The starting design is a 122-residue nanobody (VHH) modelled against thioredoxin from Candidatus Midichloriaceae. Thioredoxins are small redox proteins with a conserved WCGPC active-site motif. All structures and outcomes described here are computed rather than measured.

Target sequence: MLPVTDKEFKQEIEEYDGLAIVDFWAEWCGPCKAFMPILKEVTEKIEVRVKVMSMDIDENPDTPTRFGVRSIPTLMMFKKGKHIDTKVGSMQRDALEEWIKSNA

Starting nanobody sequence: QVQLQESGGGLVQAGGSLRLSCAASGNTSSIVRMGWYRQAPGKEREFVASILRSGSTYYADSVKGRFTISRDNAKNTVYLQMNSLKPEDTAVYYCAVRTVSRGGPVELSDYWGQGTQVTVSS

Structure prediction before any mutation:
């Protein structure tokens, strides 16, 4: 799962003409690190084209503030560059799959 | 729940140096990040530097190589050494501390100092 930075967020997410998910996380966040393999596995196997990127909130302070991230892990979904939904906390595999498919 | 006391601001000539200090008190055991933001007149508050509990440091591009953040864990104090100051570094500098709470998602709480003025004359 590729990282996205504050500098690249517009280009990578807001100018992306498709479905994208940003996973906000931090190195000290145990639940974030436990969830990442689940997110990677589901998005690699799902038959929906989705761009998945991670953002370290300690390295990238501007974007999390702009989008009001107040807890982690937080997933934000973007469609054709527009923020369309947010999920706070870890998700079960089935719930994550349904969330992606329903917004595709 | 966390109180912050800043010091070290002032007026300095371009090319000079200042050292900012911020002491945290109260419920400090849950602090995961200490750092500095700044706000120039008419501009939004912007990130300057941070230091994590682990000791990892992060800097805005505009200050890399000139500013150094450090921490005295025994005193719960963070320092910002500002060298090679430029007029564009003029701003109110705010100490910021992030605490976390346990939960399914980890909740983030940010605490801010009162701010200290740094003025760099040309």
């Amino acid at each position: 799962m590729l990282p996205v930075t504050d500098k690249e967020f517009k280009q990578e997410i807001e100018e992306y003409d498709g479905l994208a998910i940003v996973d906000f996380w931090a190195e000290w966040c145990g639940p974030c690190k436990a969830f990442m393999p689940i997110l990677k596995e589901v998005t690699e196997k799902i038959e929906v084209r989705v761009k998945v990127m991670s953002m370290d909130i300690d390295e990238n302070p501007d974007t999390p503030t702009r989008f009001g991230v107040r807890s982690i892990p937080t997933l934000m979904m973007f469609k054709k560059g527009k923020h369309i939904d947010t999920k706070v906390g870890s998700m079960q595999r089935d719930a994550l799959e349904e969330w992606i498919k329903s917004n595709a | 729940q966390v109180q912050l006391q800043e010091s070290g601001g002032g007026l300095v000539q371009a090319g000079g140096s200042l050292r900012l200090s911020c002491a945290a008190s109260g419920n400090t055991s849950s602090i995961v990040r200490m750092g500095w933001y700044r706000q120039a007149p008419g501009k939004e508050r912007e990130f300057v530097a941070s230091i994590l509990r682990s000791g990892s440091t992060y800097y805005a591009d505009s200050v890399k190589g000139r500013f150094t953040i450090s921490r005295d864990n025994a005193k719960n104090t963070v320092y910002l050494q500002m060298n090679s100051l430029k007029p564009e570094d003029t701003a109110v500098y705010y100490c910021a501390v992030r605490t976390v709470s346990r939960g399914g998602p980890v909740e983030l709480s940010d605490y801010w100092g009162q701010g200290t003025q740094v003025t760099v004359s040309s």

Residues are numbered sequentially along each chain, not by an antibody scheme. The nanobody's CDR3 lies across the region around target W28. V100, V106 and L108 pack on this tryptophan, as does V32 of CDR1. V106 also meets target P31, L108 meets target R70 and S71, and P105 rests on target V88 and G89. The backbones of V106 and L108 hydrogen bond to those of target I72 and R70, respectively.

A second patch centres on an acidic target loop. In CDR2, L52 packs on target D58, and Y58 on target D58 and E59, while R33 of CDR1 hydrogen bonds to the backbone of target I57. From the framework, F47 packs on target P61 and D61 forms a salt bridge with target K7. Each mutant is built on and compared with the current lead, initially this design.

## P105M and L108I

The binder with P105M and L108I, both in CDR3, is predicted to be a far weaker hit than the current lead. Originally, P105 packs on target V88 and G89, and L108 on target W28, R70 and S71. The mutant cannot be placed reliably on the target, so its contacts are unknown. Methionine removes proline's backbone constraint and isoleucine moves the side-chain branch closer to the backbone. Either could disturb the loop, and their effects cannot be separated.

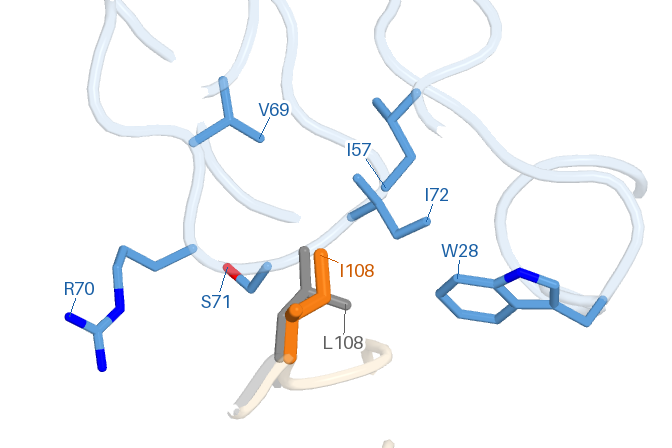
L108I is shown with target W28, I57 and V69 to I72, with the old side chain in gray, the new one in orange and target residues in blue. Dashes in these pictures mark polar contacts in a single prediction; the text follows the consensus of the predictions, so the two can differ.

## L108A

In the model, the L108A variant appears to bind much less strongly than the current lead. No dependable binding pose emerges. Alanine can still make a backbone hydrogen bond like the one to target R70, but it lacks most of the side chain that packs on target W28, R70 and S71. The leucine side chain therefore probably helps anchor CDR3.

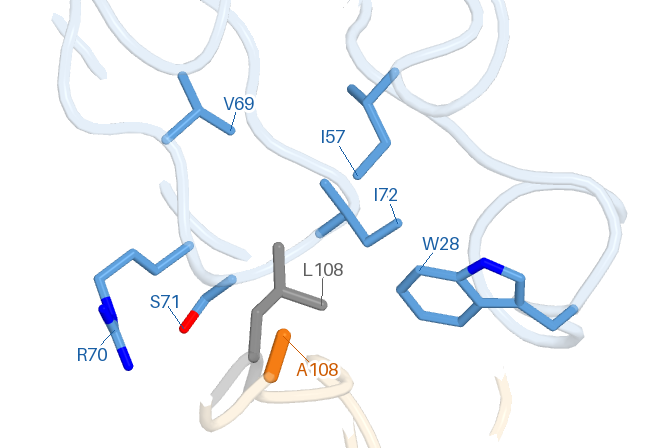
L108A is shown with target W28, I57 and V69 to I72.

## R98T

Weaker binding is computed for R98T in CDR3. The arginine only grazes target I57, and threonine makes no persistent contact. Elsewhere, binder V106 loses its packing on target W28. This suggests that R98 matters indirectly, perhaps by supporting the loop shape that presents V106.

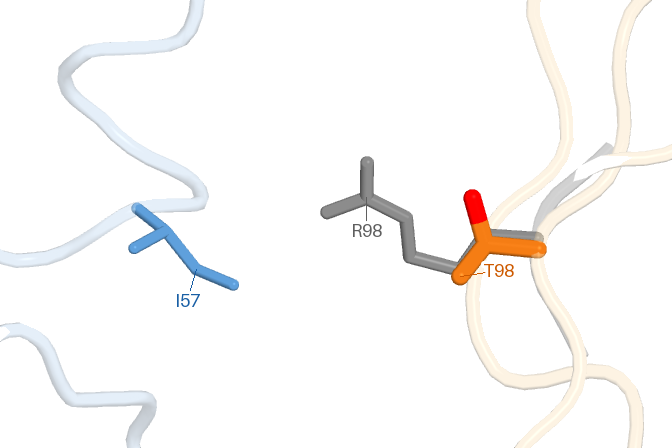
R98T is shown with target I57.

## V32F

With V32F in place in CDR1, predicted binding falls. Valine and phenylalanine both pack on target W28, so the contacts alone do not explain the decline. An aromatic ring can pair well with tryptophan, but it may fit poorly where several CDR3 side chains already surround W28.

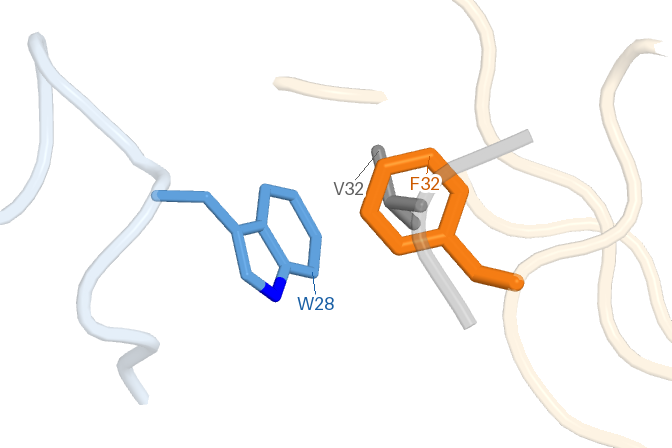
V32F is shown with target W28.

## L108Q

As a result of L108Q, much of the predicted affinity is lost. The model no longer settles on a pose, leaving no evidence for the former packing on target W28, R70 and S71. Glutamine has ample length but ends in a polar amide, which is costly to bury without partners. Together with the alanine result, this suggests that position 108 needs both bulk and hydrophobicity.

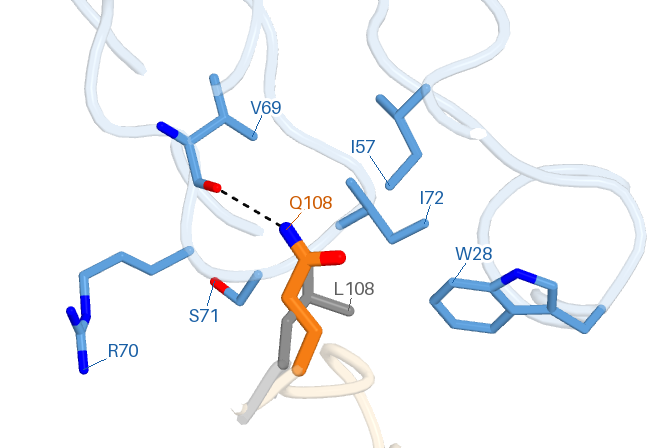
L108Q is shown with target W28, I57 and V69 to I72.

## S50F and L52W

Under S50F and L52W, both in CDR2, the interface is expected to become much weaker. In the current lead, S50 lightly brushes target D58 and L52 packs against it. The double mutant's placement is too uncertain to assign contacts. Two large rings may crowd this part of the interface, although neither mutation can be blamed individually.

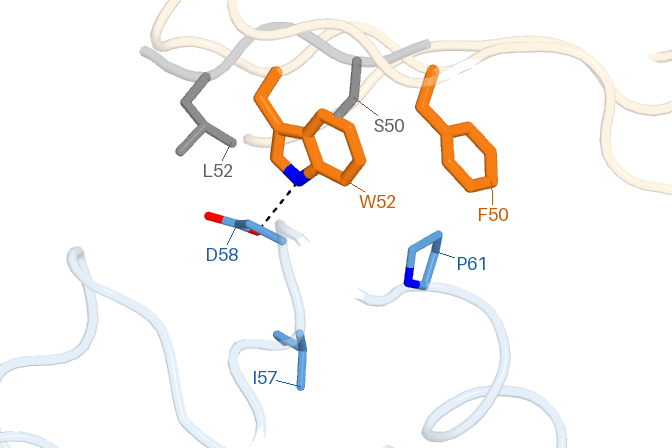
L52W and S50F are shown with target I57, D58 and P61.

## S50I

The S50I binder is a weaker predicted hit than the current lead. Like serine, isoleucine makes only marginal contact with target D58, but binder Y58 stops packing on that aspartate. The larger side chain may displace the nearby tyrosine while adding little of its own.

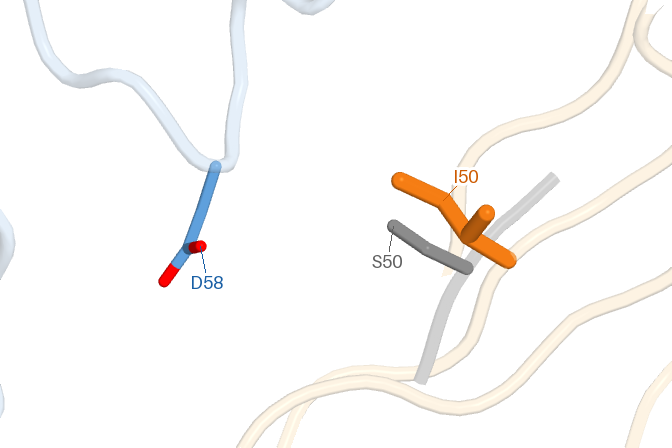
S50I is shown with target D58.

## R33K

The R33K variant, altered in CDR1, seems from the model to bind more strongly than the current lead. Arginine hydrogen bonds to the backbone of target I57, whereas lysine forms a salt bridge with target D58. Both are positively charged, so the gain probably comes from placement, with the shorter lysine bringing its charge to the carboxylate. R33K is carried forward.

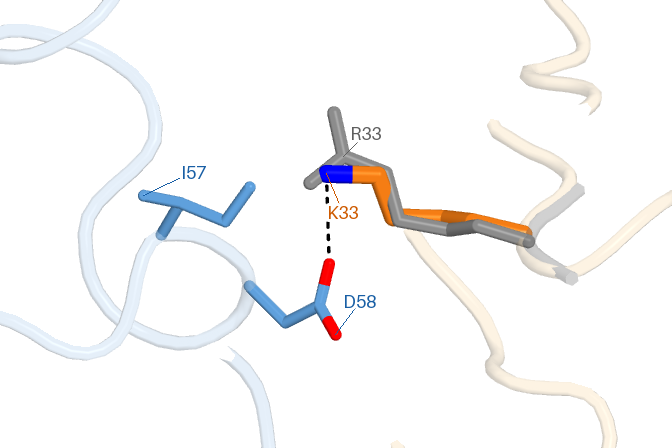
R33K is shown with target I57 and D58.

## G104D

The calculation gives tighter binding for G104D in CDR3. Glycine has only slight contact with target P31. Aspartate packs on target P31 and S90 and hydrogen bonds to S90, including its backbone. A short carboxylate is a good acceptor for the donors a serine in a loop offers, which plausibly accounts for the gain. G104D joins R33K in the current lead.

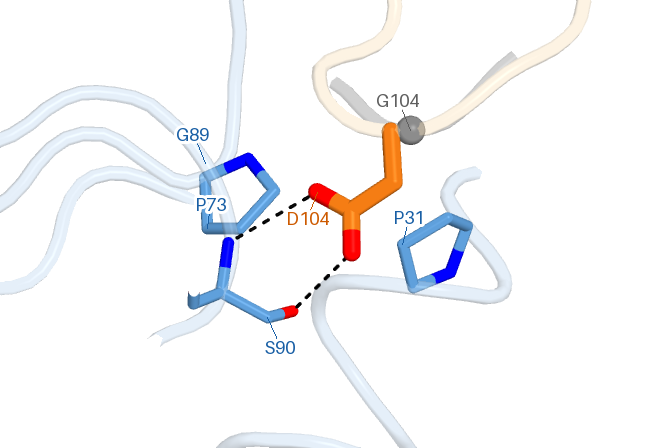
G104D is shown with target P31, P73, G89 and S90.

## R102Y and E107I

With R102Y and E107I in CDR3, modelled binding rises. R102 has no lasting target contact, and tyrosine just reaches target W28. At position 107, glutamate and isoleucine both skim target R70 and S71. These small differences do not explain the improvement, and neither mutation is tested alone. Both are retained in the current lead.

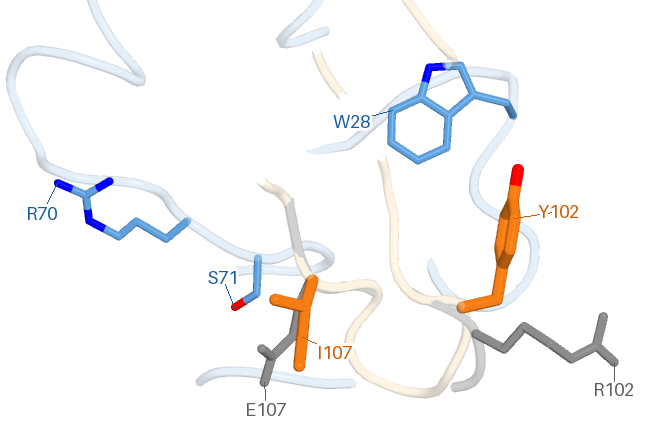
E107I and R102Y are shown with target W28, R70 and S71.

## P105S and L108A

Combining P105S with L108A in CDR3 brings a large loss of predicted affinity. In the current lead, P105 packs on target S71 as well as V88 and G89, and L108 keeps its original contacts. The mutant yields no trustworthy pose. L108A alone has a similar effect in the starting design, so it could account for this result, and the contribution of P105S remains unknown.

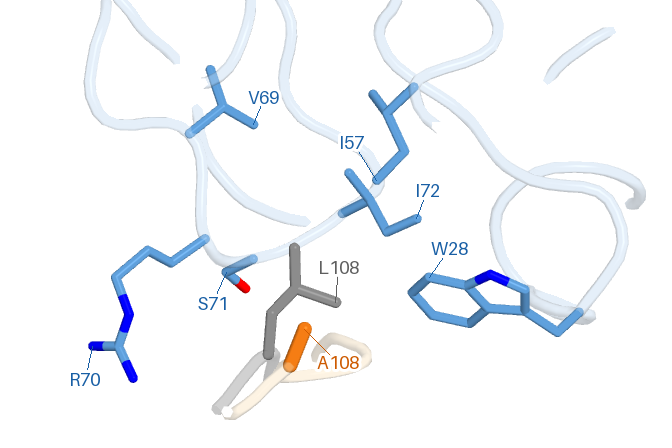
L108A is shown with target W28, I57 and V69 to I72.

## Y58S

Under Y58S in CDR2, the computed interface becomes far weaker. Tyrosine packs on target D58 and E59, whereas serine retains only a glancing contact with E59. Because serine also carries a hydroxyl, the loss points to the ring, whose reach and broad face likely let it cover this target loop.

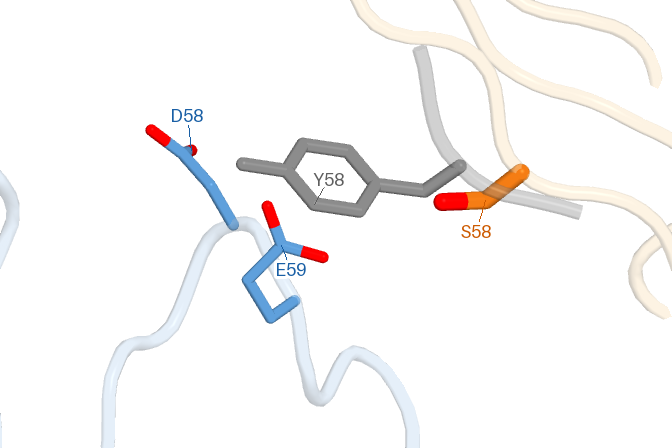
Y58S is shown with target D58 and E59.

## V106K

The binder carrying V106K in CDR3 is modelled as a weaker hit than the current lead. Lysine keeps valine's packing on target W28 and P31 and the backbone hydrogen bond with target I72, and it adds contact with target C29. The extra contact brings no net benefit, probably because a charged, flexible side chain is poorly suited to this largely nonpolar surface.

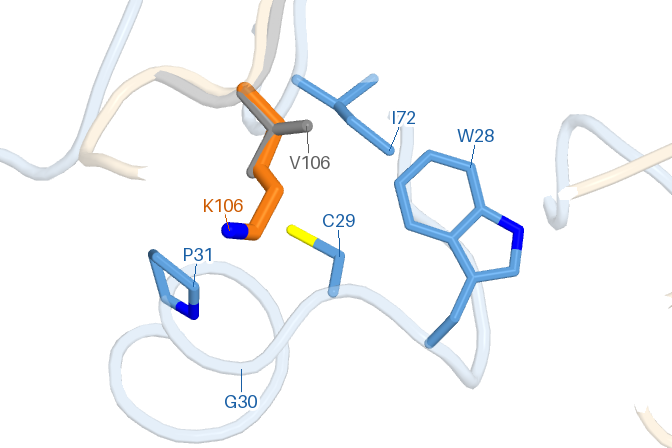
V106K is shown with target W28, C29, G30, P31 and I72.

## S50N

The prediction suggests that the S50N variant binds far less strongly than the current lead. Serine's faint contact with target D58 disappears. Binder Y58 gains a hydrogen bond to target E59 but loses its packing on D58, as it does with S50I. Since a polar and a nonpolar replacement share this effect, position 50 probably needs to stay small for the tyrosine to sit well.

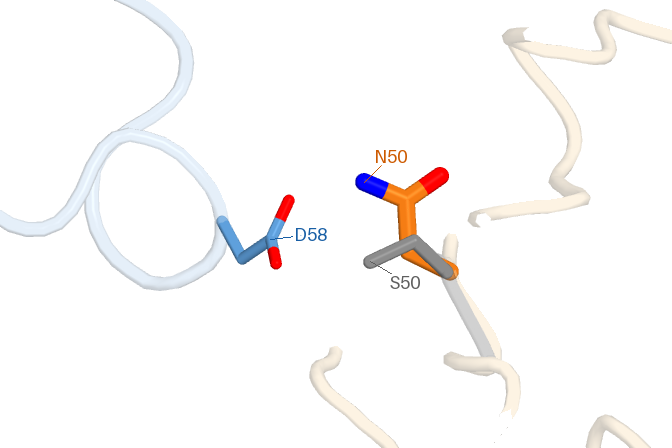
S50N is shown with target D58.

## L52D

For L52D in CDR2, the computed result is weaker binding. Leucine packs on target D58, whereas aspartate places a negative charge close to that residue's own carboxylate. Repulsion and the loss of nonpolar packing both plausibly contribute.

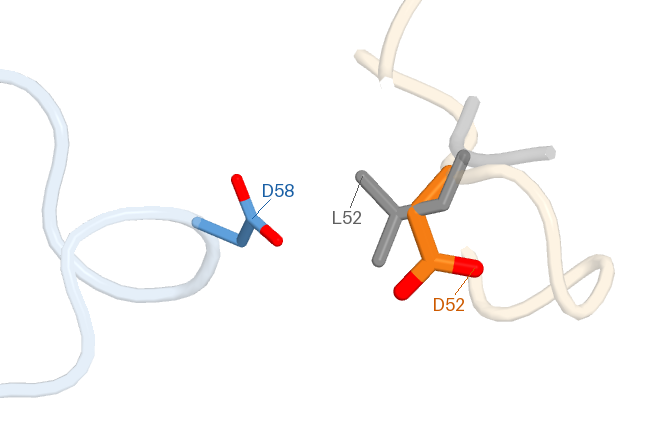
L52D is shown with target D58.

## G103F

With G103F in CDR3, predicted binding falls sharply. Glycine and phenylalanine are both only marginally in contact with target P31, so the contacts offer no explanation. Glycine can adopt backbone angles that other residues disfavor, and the loop may need this freedom next to binder D104.

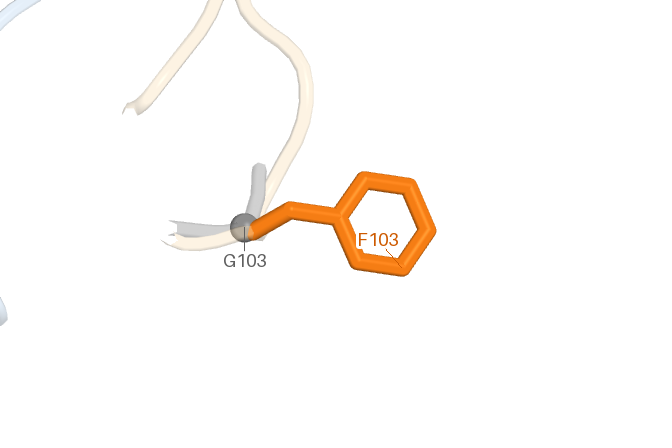
The close-up shows G103F, with no target residue near enough to be drawn.

## L52M

Predicted affinity is lost as a result of L52M. Methionine packs on target D58 just as leucine does, so there is no missing contact to explain the drop. Hydrophobicity alone appears insufficient, and leucine's branched, less flexible side chain may fit better.

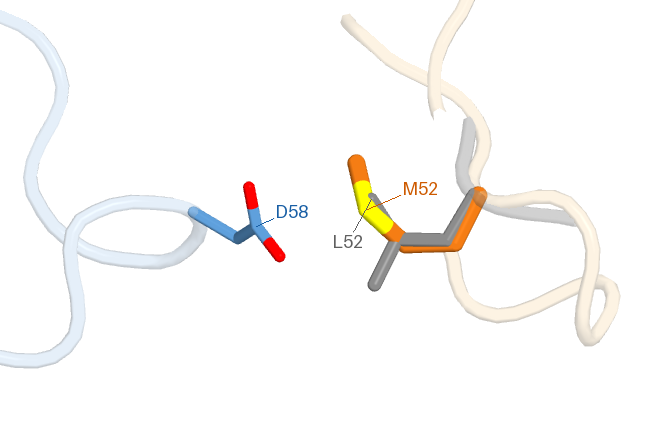
L52M is shown with target D58.

## L52G

Under L52G, the interface is predicted to weaken. Glycine has no side chain to replace leucine's packing on target D58 and makes no stable target contact. With aspartate, methionine and glycine all faring worse, this position seems to favor leucine's particular combination of shape and nonpolar character.

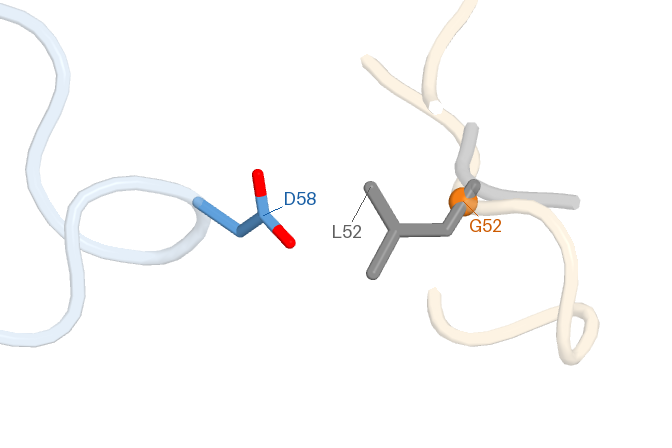
L52G is shown with target D58.

## The resulting design

The best design overall carries R33K, R102Y, G104D and E107I. It is predicted to bind far better than the starting design, and its modelled interface is confident. It keeps the original packing around target W28 and the CDR3 backbone hydrogen bonds, while adding the salt bridge from K33 to target D58 and hydrogen bonds from D104 to target S90.

Final nanobody sequence: QVQLQESGGGLVQAGGSLRLSCAASGNTSSIVKMGWYRQAPGKEREFVASILRSGSTYYADSVKGRFTISRDNAKNTVYLQMNSLKPEDTAVYYCAVRTVSYGDPVILSDYWGQGTQVTVSS

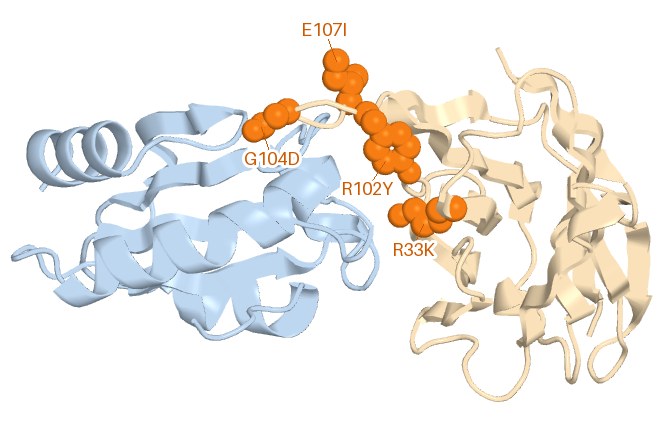
The whole final complex is shown with the target in pale blue, the binder in pale orange and side chains that differ from the start as orange spheres.

## What the predictions favor

Around target W28, the predictions favor compact nonpolar side chains: binder V32, V106 and especially L108, with the last two also pairing their backbones with target I72 and R70. At the neighboring target S90, they favor a short hydrogen-bond acceptor, D104. At the acidic loop of target D58 and E59, they favor a well-placed positive charge from K33, the aromatic ring of Y58, leucine at 52 and a small serine at 50.

Binder R98 and G103 appear worth keeping despite little direct contact, and Y102 and I107 are supported only as a pair. F47, D61, V100 and P105 also contribute contacts, but none is varied alone, so their preferences remain open.

The predictions argue against shrinking the side chains at binder positions 52, 58 or 108, enlarging those at 32, 50 or 103, putting charge at 106 or a polar amide at 108, and placing a negative charge next to target D58.